Sequence variants of a minibinder against a DUF5679 domain-containing protein

The target was a bacterial DUF5679 domain-containing protein.

Target sequence: MAILNFPEFTRDSDEFWAAIPMQYREQILSNVFCSRCREAVEIVDYSDAIIKGDLLLKGKCATCGHDVARLVEGS

Starting binder sequence: GKYSKITVIAKGVTFNVDIDDTDKYVTYAIIKDSKGDVIAFAQIYKGGMVKIDLDSGVKPEEFVNYVKDIVNEILRHVQ

Backbone model:
């Protein structure tokens, strides 16, 4: 084979996140559903990663501090 | 738009999905496991972007395997 398949192409998550226009980044960080609060909250102290082509943001609910995670899928 | 409920079977796993398609620009969905527990909340935009908020007990690296199937079934239903 190419002795290893390239079964998934992983883009640098920081590069992907930085390529998103600022107004959309602000939207992606806001109105995150927190299952503990049962309402839309802001995500803080977050990290980004790419998982199978999707952007994963993991952080904390700004209101209650519980873990929240948001997947963003784009074409 | 309208409110509806669908069942999605993806890779042998059952999800129960409550759909709110009343908004012109965004379809909302509450994604539940087979026991009825809420595991995710989805916003599906007409422009193609999808935001999925995961319950704290959900492993994102496992859930991503089902995302495309779930979103496609929601879209097929509201078309």
């Amino acid at each position: 084979m190419a002795i290893l398949n390239f079964p998934e192409f992983t883009r640098d998550s920081d590069e992907f996140w930085a390529a998103i226009p600022m107004q959309y980044r602000e939207q992606i960080l806001s109105n995150v559903f927190c299952s503990r609060c049962r309402e839309a909250v802001e995500i803080v102290d977050y990290s980004d990663a790419i998982i199978k082509g999707d952007l994963l943001l993991k952080g904390k609910c700004a209101t209650c501090g519980h873990d929240v995670a948001r997947l963003v899928e784009g074409s | 738009g309208k409110y509806s409920k669908i069942t999605v079977i993806a890779k042998g796993v059952t999800f129960n999905v409550d759909i709110d398609d009343t908004d012109k620009y965004v379809t909302y969905a509450i994604i539940k496991d087979s026991k009825g527990d809420v595991i995710a909340f989805a916003q599906i935009y007409k422009g193609g972007m999808v935001k999925i908020d995961l319950d704290s007990g959900v492993k994102p690296e496992e859930f991503v395997n089902y995302v495309k199937d779930i979103v496609n079934e929601i879209l097929r239903h509201v078309q």

However plausible they seem, all structures and binding effects described here were computed, not measured.

1. Aspartate in place of Phe41 and glutamate in place of Val64 yielded a binder predicted to grip the target far less firmly than the starting design, the initial running best. Phe41 had rested against target Phe33, and Val64 against target Ile51, Lys52 and Leu71. The candidate could not be placed reliably, perhaps because two largely nonpolar contacts now had to accommodate negative charges.

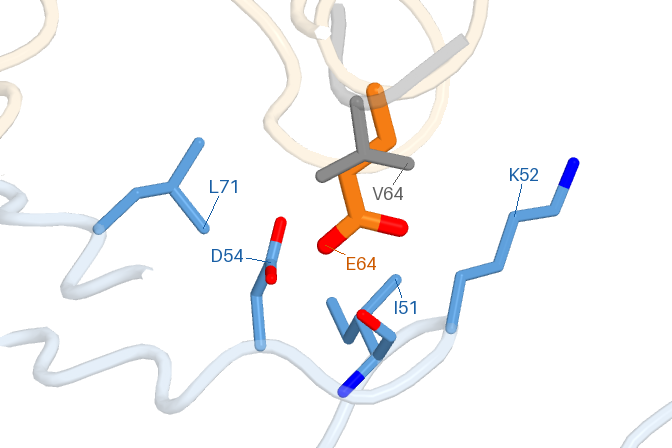
Glutamate in place of Val64, overlaid on the earlier pose, with the old side chain gray, the new one orange and target Ile51, Lys52, Asp54 and Leu71 blue. Only one of the repeated predictions is pictured each time, with dashes for its possible hydrogen bonds; a bond that most other predictions lack is treated as absent in the text.

2. Tryptophan in place of both Gln43 and Val67, set against the running best, left a large predicted binding advantage with the running best. Gln43 had only grazed target Asn31 and Arg70, and Val67 target Leu71 and Glu73. No dependable complex emerged, suggesting that light contact need not mean room for a bulky ring.

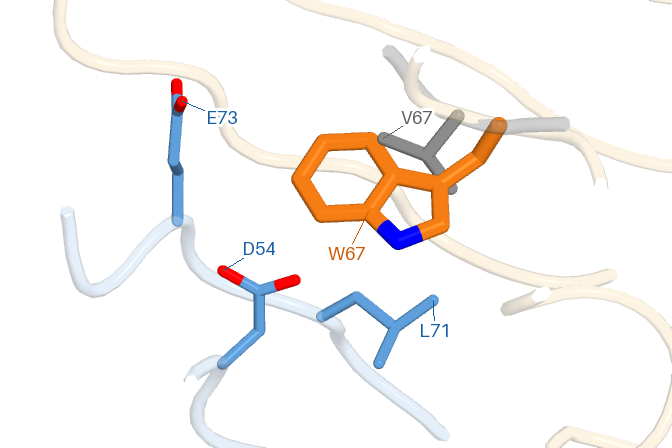
Tryptophan in place of Val67, near target Asp54, Leu71 and Glu73.

3. With tyrosine in place of both Ile52 and Val64, and serine in place of Asp55, the binder was expected to bind much more loosely. Ile52 had shared a backbone hydrogen bond with target Leu71, which Val64 also touched, while Asp55 had hydrogen-bonded to target Ser35. The tyrosines may have crowded the interface, but the binding geometry was uncertain.

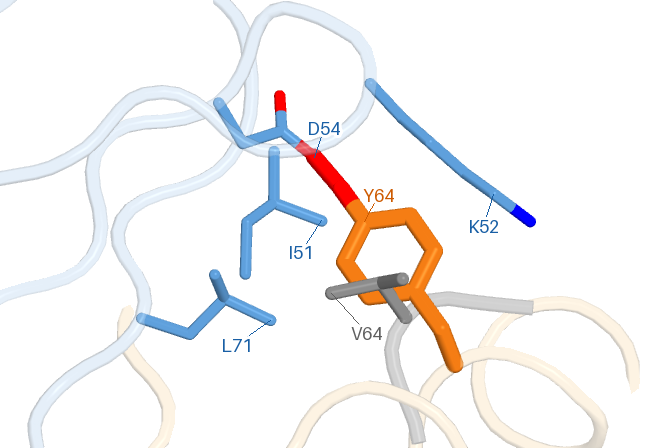
Tyrosine in place of Val64, beside target Ile51, Lys52, Asp54 and Leu71.

4. The candidate with aspartate in place of Phe41 and glutamate in place of Gln43 showed a large loss in predicted affinity. Both positions lay on the binder's fourth strand, and no convincing arrangement was found. As in candidate 1, the nonpolar partner of target Phe33 had become an acid, a plausible shared cause that was never tested alone.

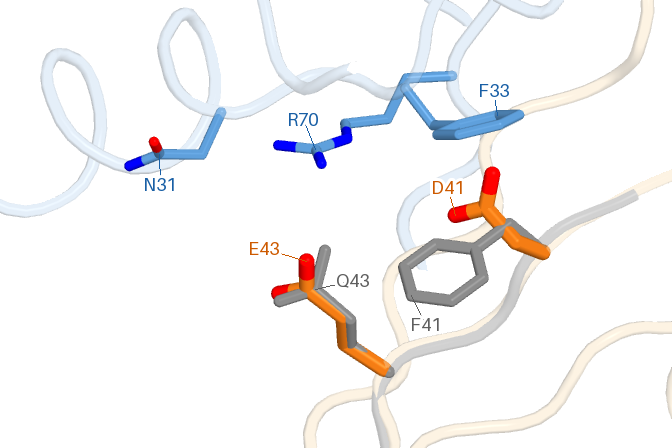
Glutamate in place of Gln43 and aspartate in place of Phe41, overlaid on the earlier pose near target Asn31, Phe33 and Arg70.

5. Glutamate in place of Asp53 and histidine in place of Asp55 produced a far weaker modelled grip than the running best had. Asp53 had lain against target Val32 and Phe33, hydrogen-bonded to the latter's backbone and formed a salt bridge with target Arg70. Glutamate kept the charge but may have been too long for that network, though no reliable complex was available to check.

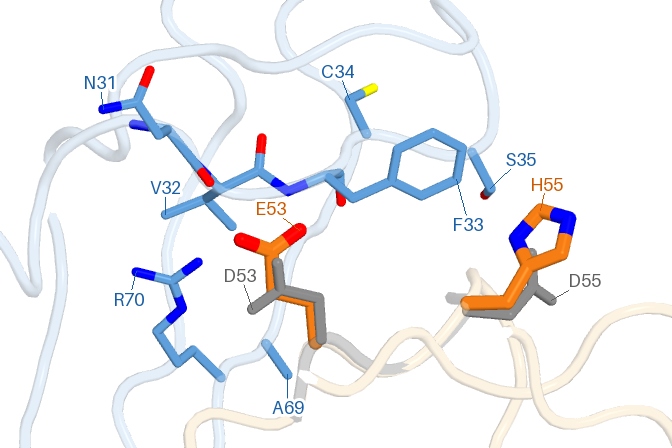
Glutamate in place of Asp53 and histidine in place of Asp55, overlaid on the earlier pose near target Val32, Phe33, Ser35 and Arg70.

6. Isoleucine in place of Lys51 and methionine in place of Asp55 gave the candidate a large advantage in predicted binding, making it the running best. On the fifth strand, Lys51 had held a positive charge near target Arg70; isoleucine kept that contact, presumably without the repulsion. In the following loop, Met55 traded the hydrogen bond with target Ser35 for packing against target Phe33. Binder Tyr45 and Met49 also gained contacts with target Gln27 and Tyr24, respectively. Neither mutation could be credited alone.

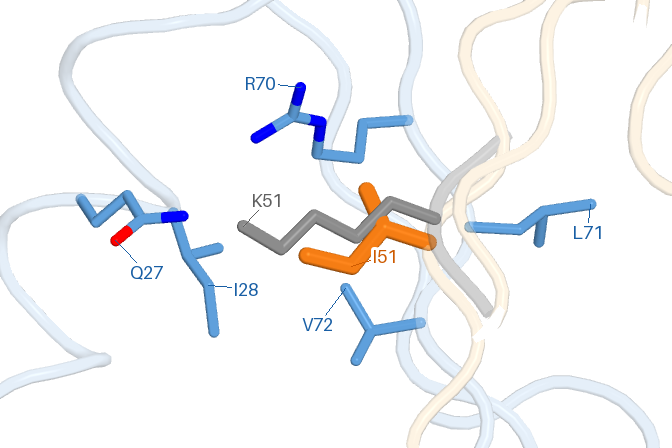
Isoleucine in place of Lys51, near target Gln27, Ile28, Arg70 and Val72.

7. Once it carried glutamate in place of Asp53 and isoleucine in place of Leu54, the binder was predicted to bind far more loosely than the new running best. Leu54 had shared a backbone hydrogen bond with target Ala69 and nestled against target Ala69 and Leu71. The complex was unresolved. Lengthening Asp53 was again suspect, although isoleucine's branching close to the backbone could also have interfered.

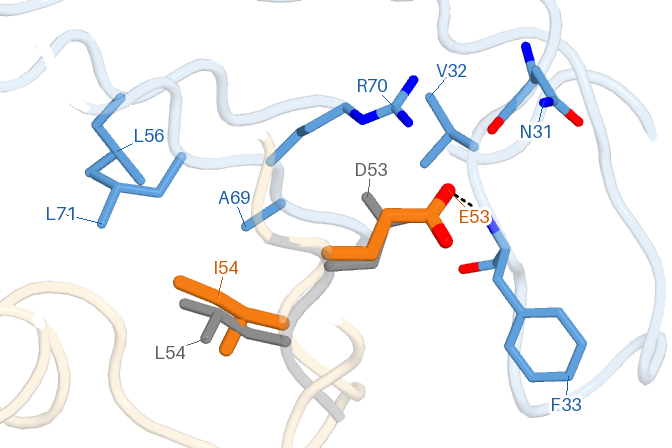
Glutamate in place of Asp53 and isoleucine in place of Leu54, near target Phe33, Ala69, Arg70 and Leu71.

8. Arginine in place of Ile52, alanine in place of Glu61 and tryptophan in place of Val64 brought a steep loss in computed affinity. Glu61 had merely brushed target Ile51, whereas Ile52 lay in the strand pairing and Val64 met target Ile51, Lys52 and Asp54. With no trustworthy placement, excess bulk at the latter two binder positions remained a guess.

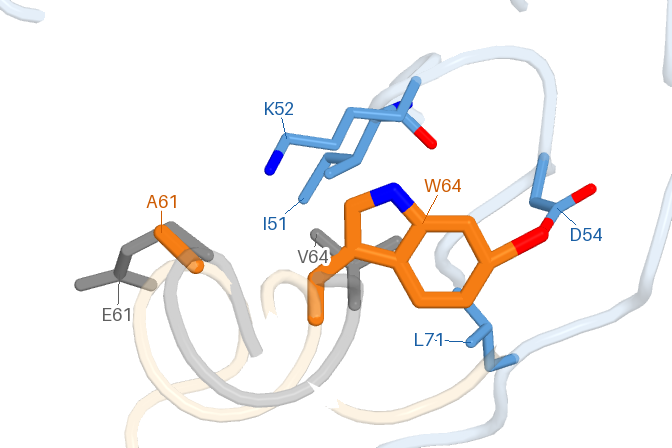
Tryptophan in place of Val64 and alanine in place of Glu61, near target Ile51, Lys52, Asp54 and Leu71.

9. Glutamine in place of Met55 and lysine in place of Val64 yielded a binder expected to hold the target far less firmly. Gln55 only skimmed target Phe33 and Ser35, giving up methionine's packing. Lys64 kept valine's neighbors and added a salt bridge to target Asp54, which apparently could not repay the cost of making two nonpolar positions polar.

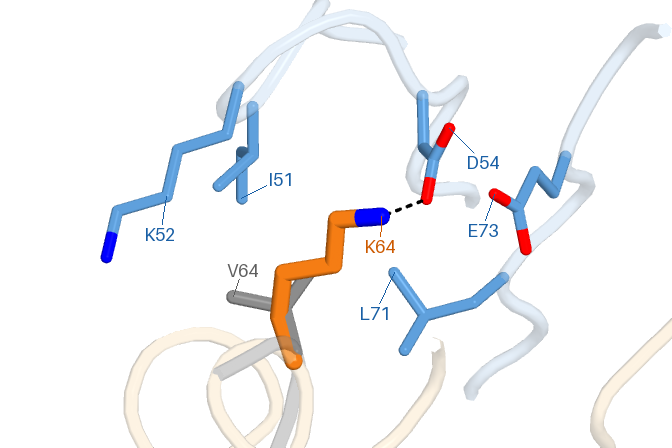
Lysine in place of Val64, beside target Ile51, Lys52 and Asp54.

10. Aspartate in place of Gly47 and lysine in place of Val67, weighed against the running best, gave the candidate the advantage in predicted binding, and both were carried forward. Where the loop glycine had made no lasting contact, Asp47 touched and hydrogen-bonded to target Tyr24. On the helix, Lys67 formed salt bridges with target Asp54 and Glu73, which valine had scarcely reached, although binder Lys68 lost its own bridge to that glutamate. Binder Phe63 and Val64 also settled against target Leu71. Either mutation might have supplied the benefit.

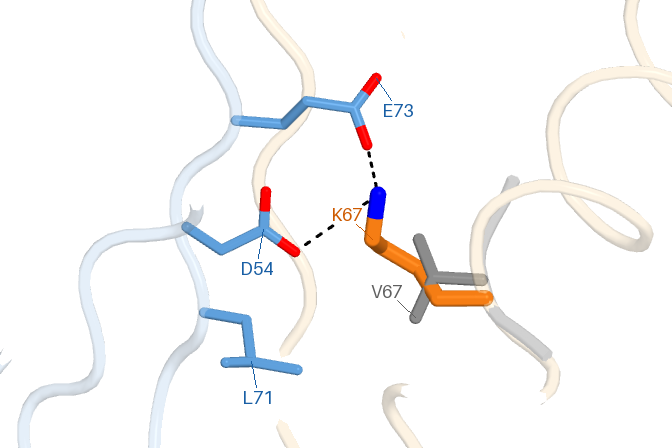
Lysine in place of Val67, near target Asp54, Leu71 and Glu73.

11. With lysine in place of Gln43, tryptophan in place of Val50 and alanine in place of Ile52, modelled binding became much looser. Backbone hydrogen bonds to target Leu71 and Glu73 survived, and Trp50 even reached target Asp54. However, Lys43 brought a positive charge close to target Arg70, and binder Tyr45 lost target Tyr24 and Gln27. Repulsion plausibly contributed, as might the reduced bulk of Ala52.

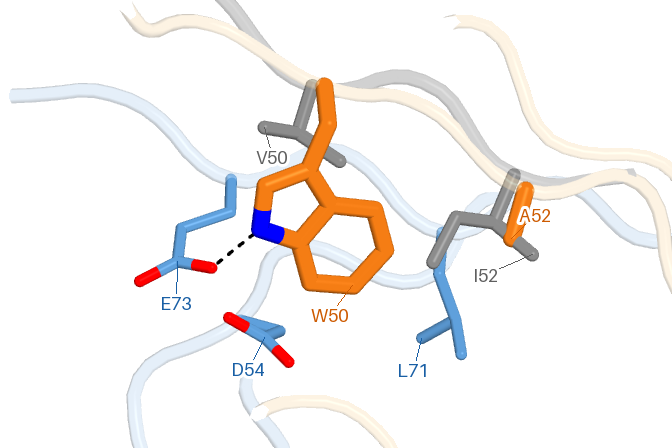
Tryptophan in place of Val50 and alanine in place of Ile52, near target Asp54, Leu71 and Glu73.

12. The candidate with threonine in place of Ile30, leucine in place of Phe41 and lysine in place of Leu75 gained predicted affinity and became the running best. Position 30 had no persistent target contact before or after, and Leu41 preserved nonpolar packing against target Phe33. Lys75 added a salt bridge to target Glu73 from a previously unengaged helix position, the most visible explanation, though it was not isolated.

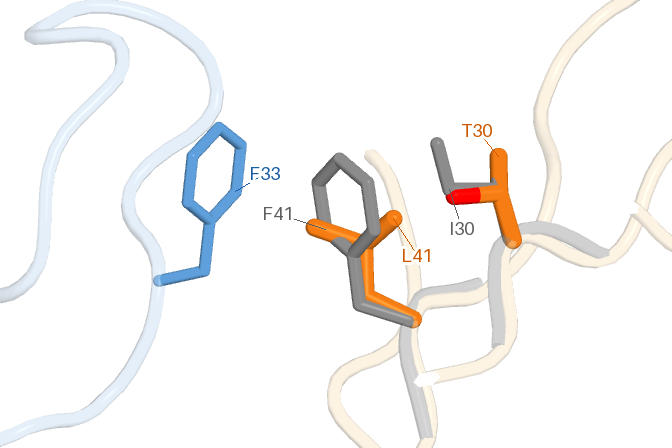
Leucine in place of Phe41 and threonine in place of Ile30, with target Phe33.

13. Tyrosine in place of Met49 and leucine in place of Pro60 gave a far weaker predicted grip than the running best had. Leu60 kept proline's contact with target Leu56 and added target Ile51 and Leu71. Yet Tyr49 lost methionine's packing against target Tyr24, and binder Tyr45 disengaged too. Extra contacts on the helix therefore did not guarantee a better overall fit.

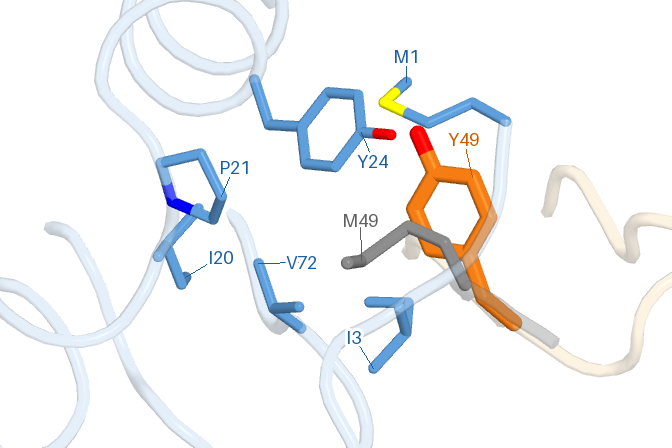
Tyrosine in place of Met49, near target Ile20, Pro21, Tyr24 and Val72.

14. Tyrosine in place of Met55 and threonine in place of Glu61 left the advantage in computed binding with the running best. Tyr55 retained target Phe33 and added target Ser35, Thr61 engaged target Ile51 more fully, and binder Gln43 gained a hydrogen bond to target Gln27. These added contacts did not explain the decline.

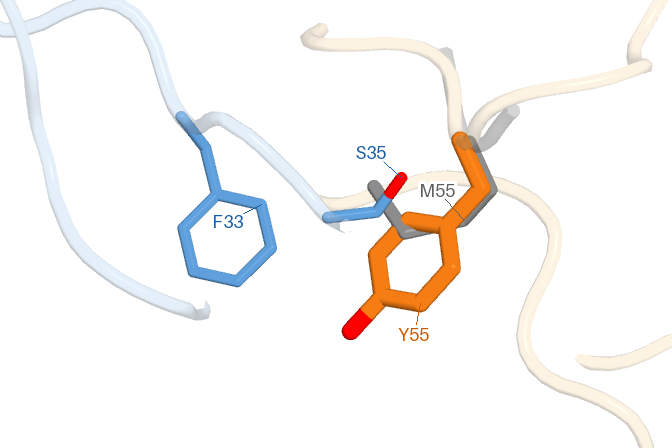
Tyrosine in place of Met55, beside target Phe33 and Ser35.

15. With isoleucine in place of Leu41 and histidine in place of Asp47, the binder was predicted to bind about as before, so the running best stood. Ile41 still met target Phe33, and His47 reproduced aspartate's packing and hydrogen bond with target Tyr24, although binder Tyr45 lost that neighbor. Both positions seemed to accept substitutes that did the same job.

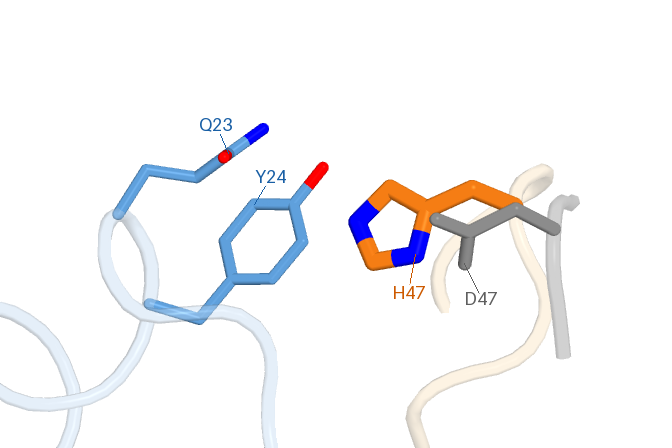
Histidine in place of Asp47, beside target Gln23 and Tyr24.

16. Alanine in place of Tyr45 and leucine in place of Asp47 left predicted affinity essentially unchanged and were not kept. Both positions lost their contacts with the target helix bearing Tyr24 and Gln27, and binder Lys75 lost its salt bridge, while binder Met49 picked up target Ile28. The lost interactions were either dispensable or offset.

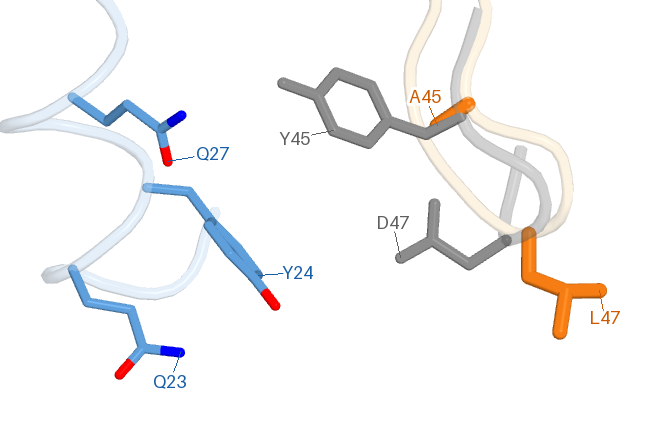
Alanine in place of Tyr45 and leucine in place of Asp47, near target Gln23, Tyr24 and Gln27.

17. Valine in place of Ile52 and methionine in place of Leu54 yielded a binder expected to grip about as firmly as the running best, which was retained. Backbone hydrogen bonds to target Leu71 and Ala69 persisted. Met54 added contact with target Arg70, while binder Phe63 lost target Leu71. The strand apparently tolerated these modest nonpolar exchanges.

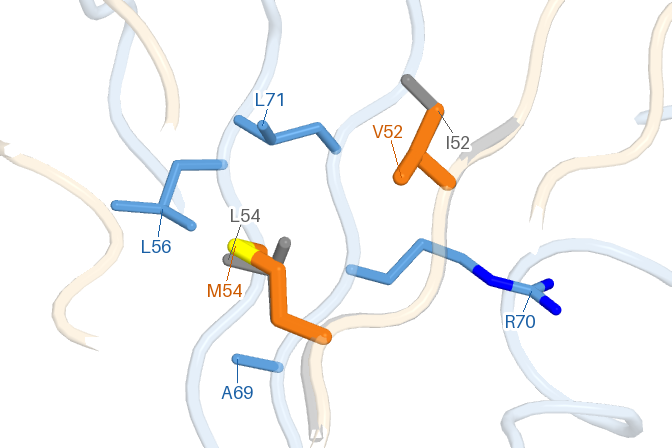
Methionine in place of Leu54 and valine in place of Ile52, near target Leu56, Ala69, Arg70 and Leu71.

18. Methionine in place of Leu54 and arginine in place of Lys67 roughly tied with the running best in predicted binding and were not adopted. Met54 again reached target Arg70. Arg67 preserved the salt bridges to target Asp54 and Glu73, suggesting that either long, positively charged side chain could serve there.

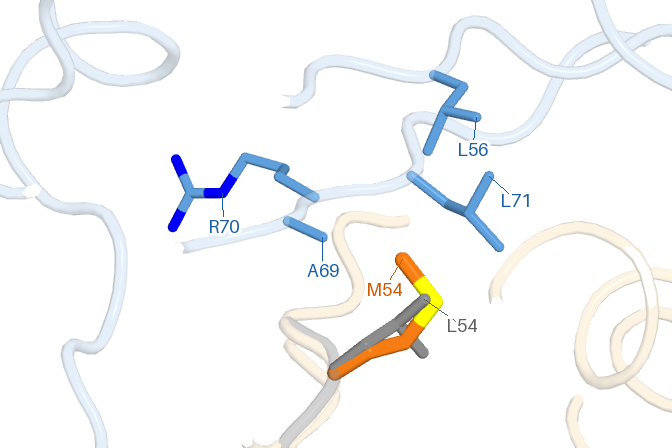
Methionine in place of Leu54, beside target Leu56, Ala69, Arg70 and Leu71.

19. Given glutamate in place of Met49 and lysine in place of Asp53, the binder was modelled as binding far more loosely, with no credible bound arrangement. Lys53 reversed the charge that had paired with target Arg70, and Glu49 put an acid where methionine had leaned on target Tyr24. Either could have disrupted the interface.

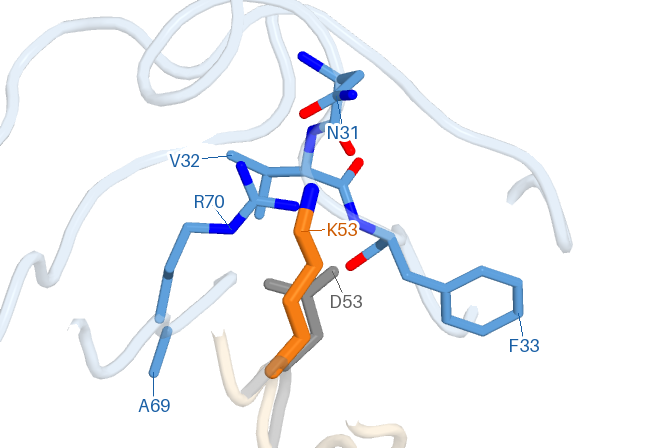
Lysine in place of Asp53, overlaid on the earlier pose near target Val32, Phe33 and Arg70.

The overall best was candidate 12, predicted to bind far better than the starting design through a confidently modelled interface. It carried Ile51 and Met55 from candidate 6, Asp47 and Lys67 from candidate 10, and its own Thr30, Leu41 and Lys75.

Final binder sequence: GKYSKITVIAKGVTFNVDIDDTDKYVTYATIKDSKGDVIALAQIYKDGMVIIDLMSGVKPEEFVNYKKDIVNEIKRHVQ

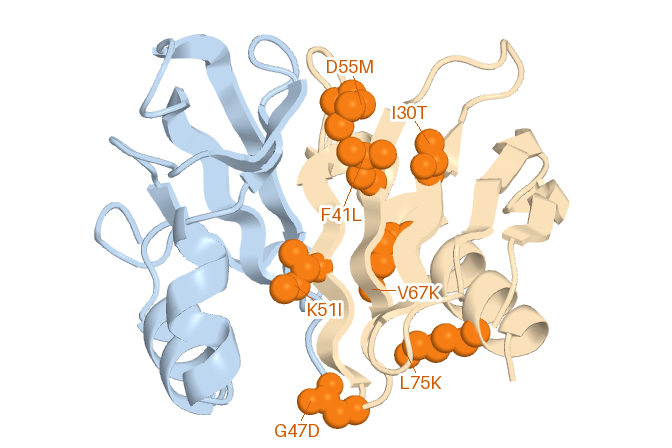
The whole final complex, with the target pale blue, the binder pale orange and side chains that differ from the start as orange spheres.

The predictions favored a binder strand whose positions 50, 52 and 54 paired through the backbone with target Glu73, Leu71 and Ala69 and carried medium-sized nonpolar side chains. Around target Phe33 and Arg70, they favored aspartate at binder position 53, isoleucine at 51, methionine at 55 and a nonpolar residue such as leucine or isoleucine at 41. On the binder's helix, the preferred designs kept a compact valine at 64 and offered lysine or arginine at 67 to target Asp54 and Glu73, with possible help from Lys75. Binder Met49 suited target Tyr24, while binder positions 45 and 47 were more forgiving.

Because mutations always came in groups, the warnings are inferences. The predictions disfavored candidates with an acid at binder position 41, lysine at 43, 51 or 53 near target Arg70, a longer acid at 53, a much larger or smaller side chain at 52, or charge or aromatic bulk at 49 or 64.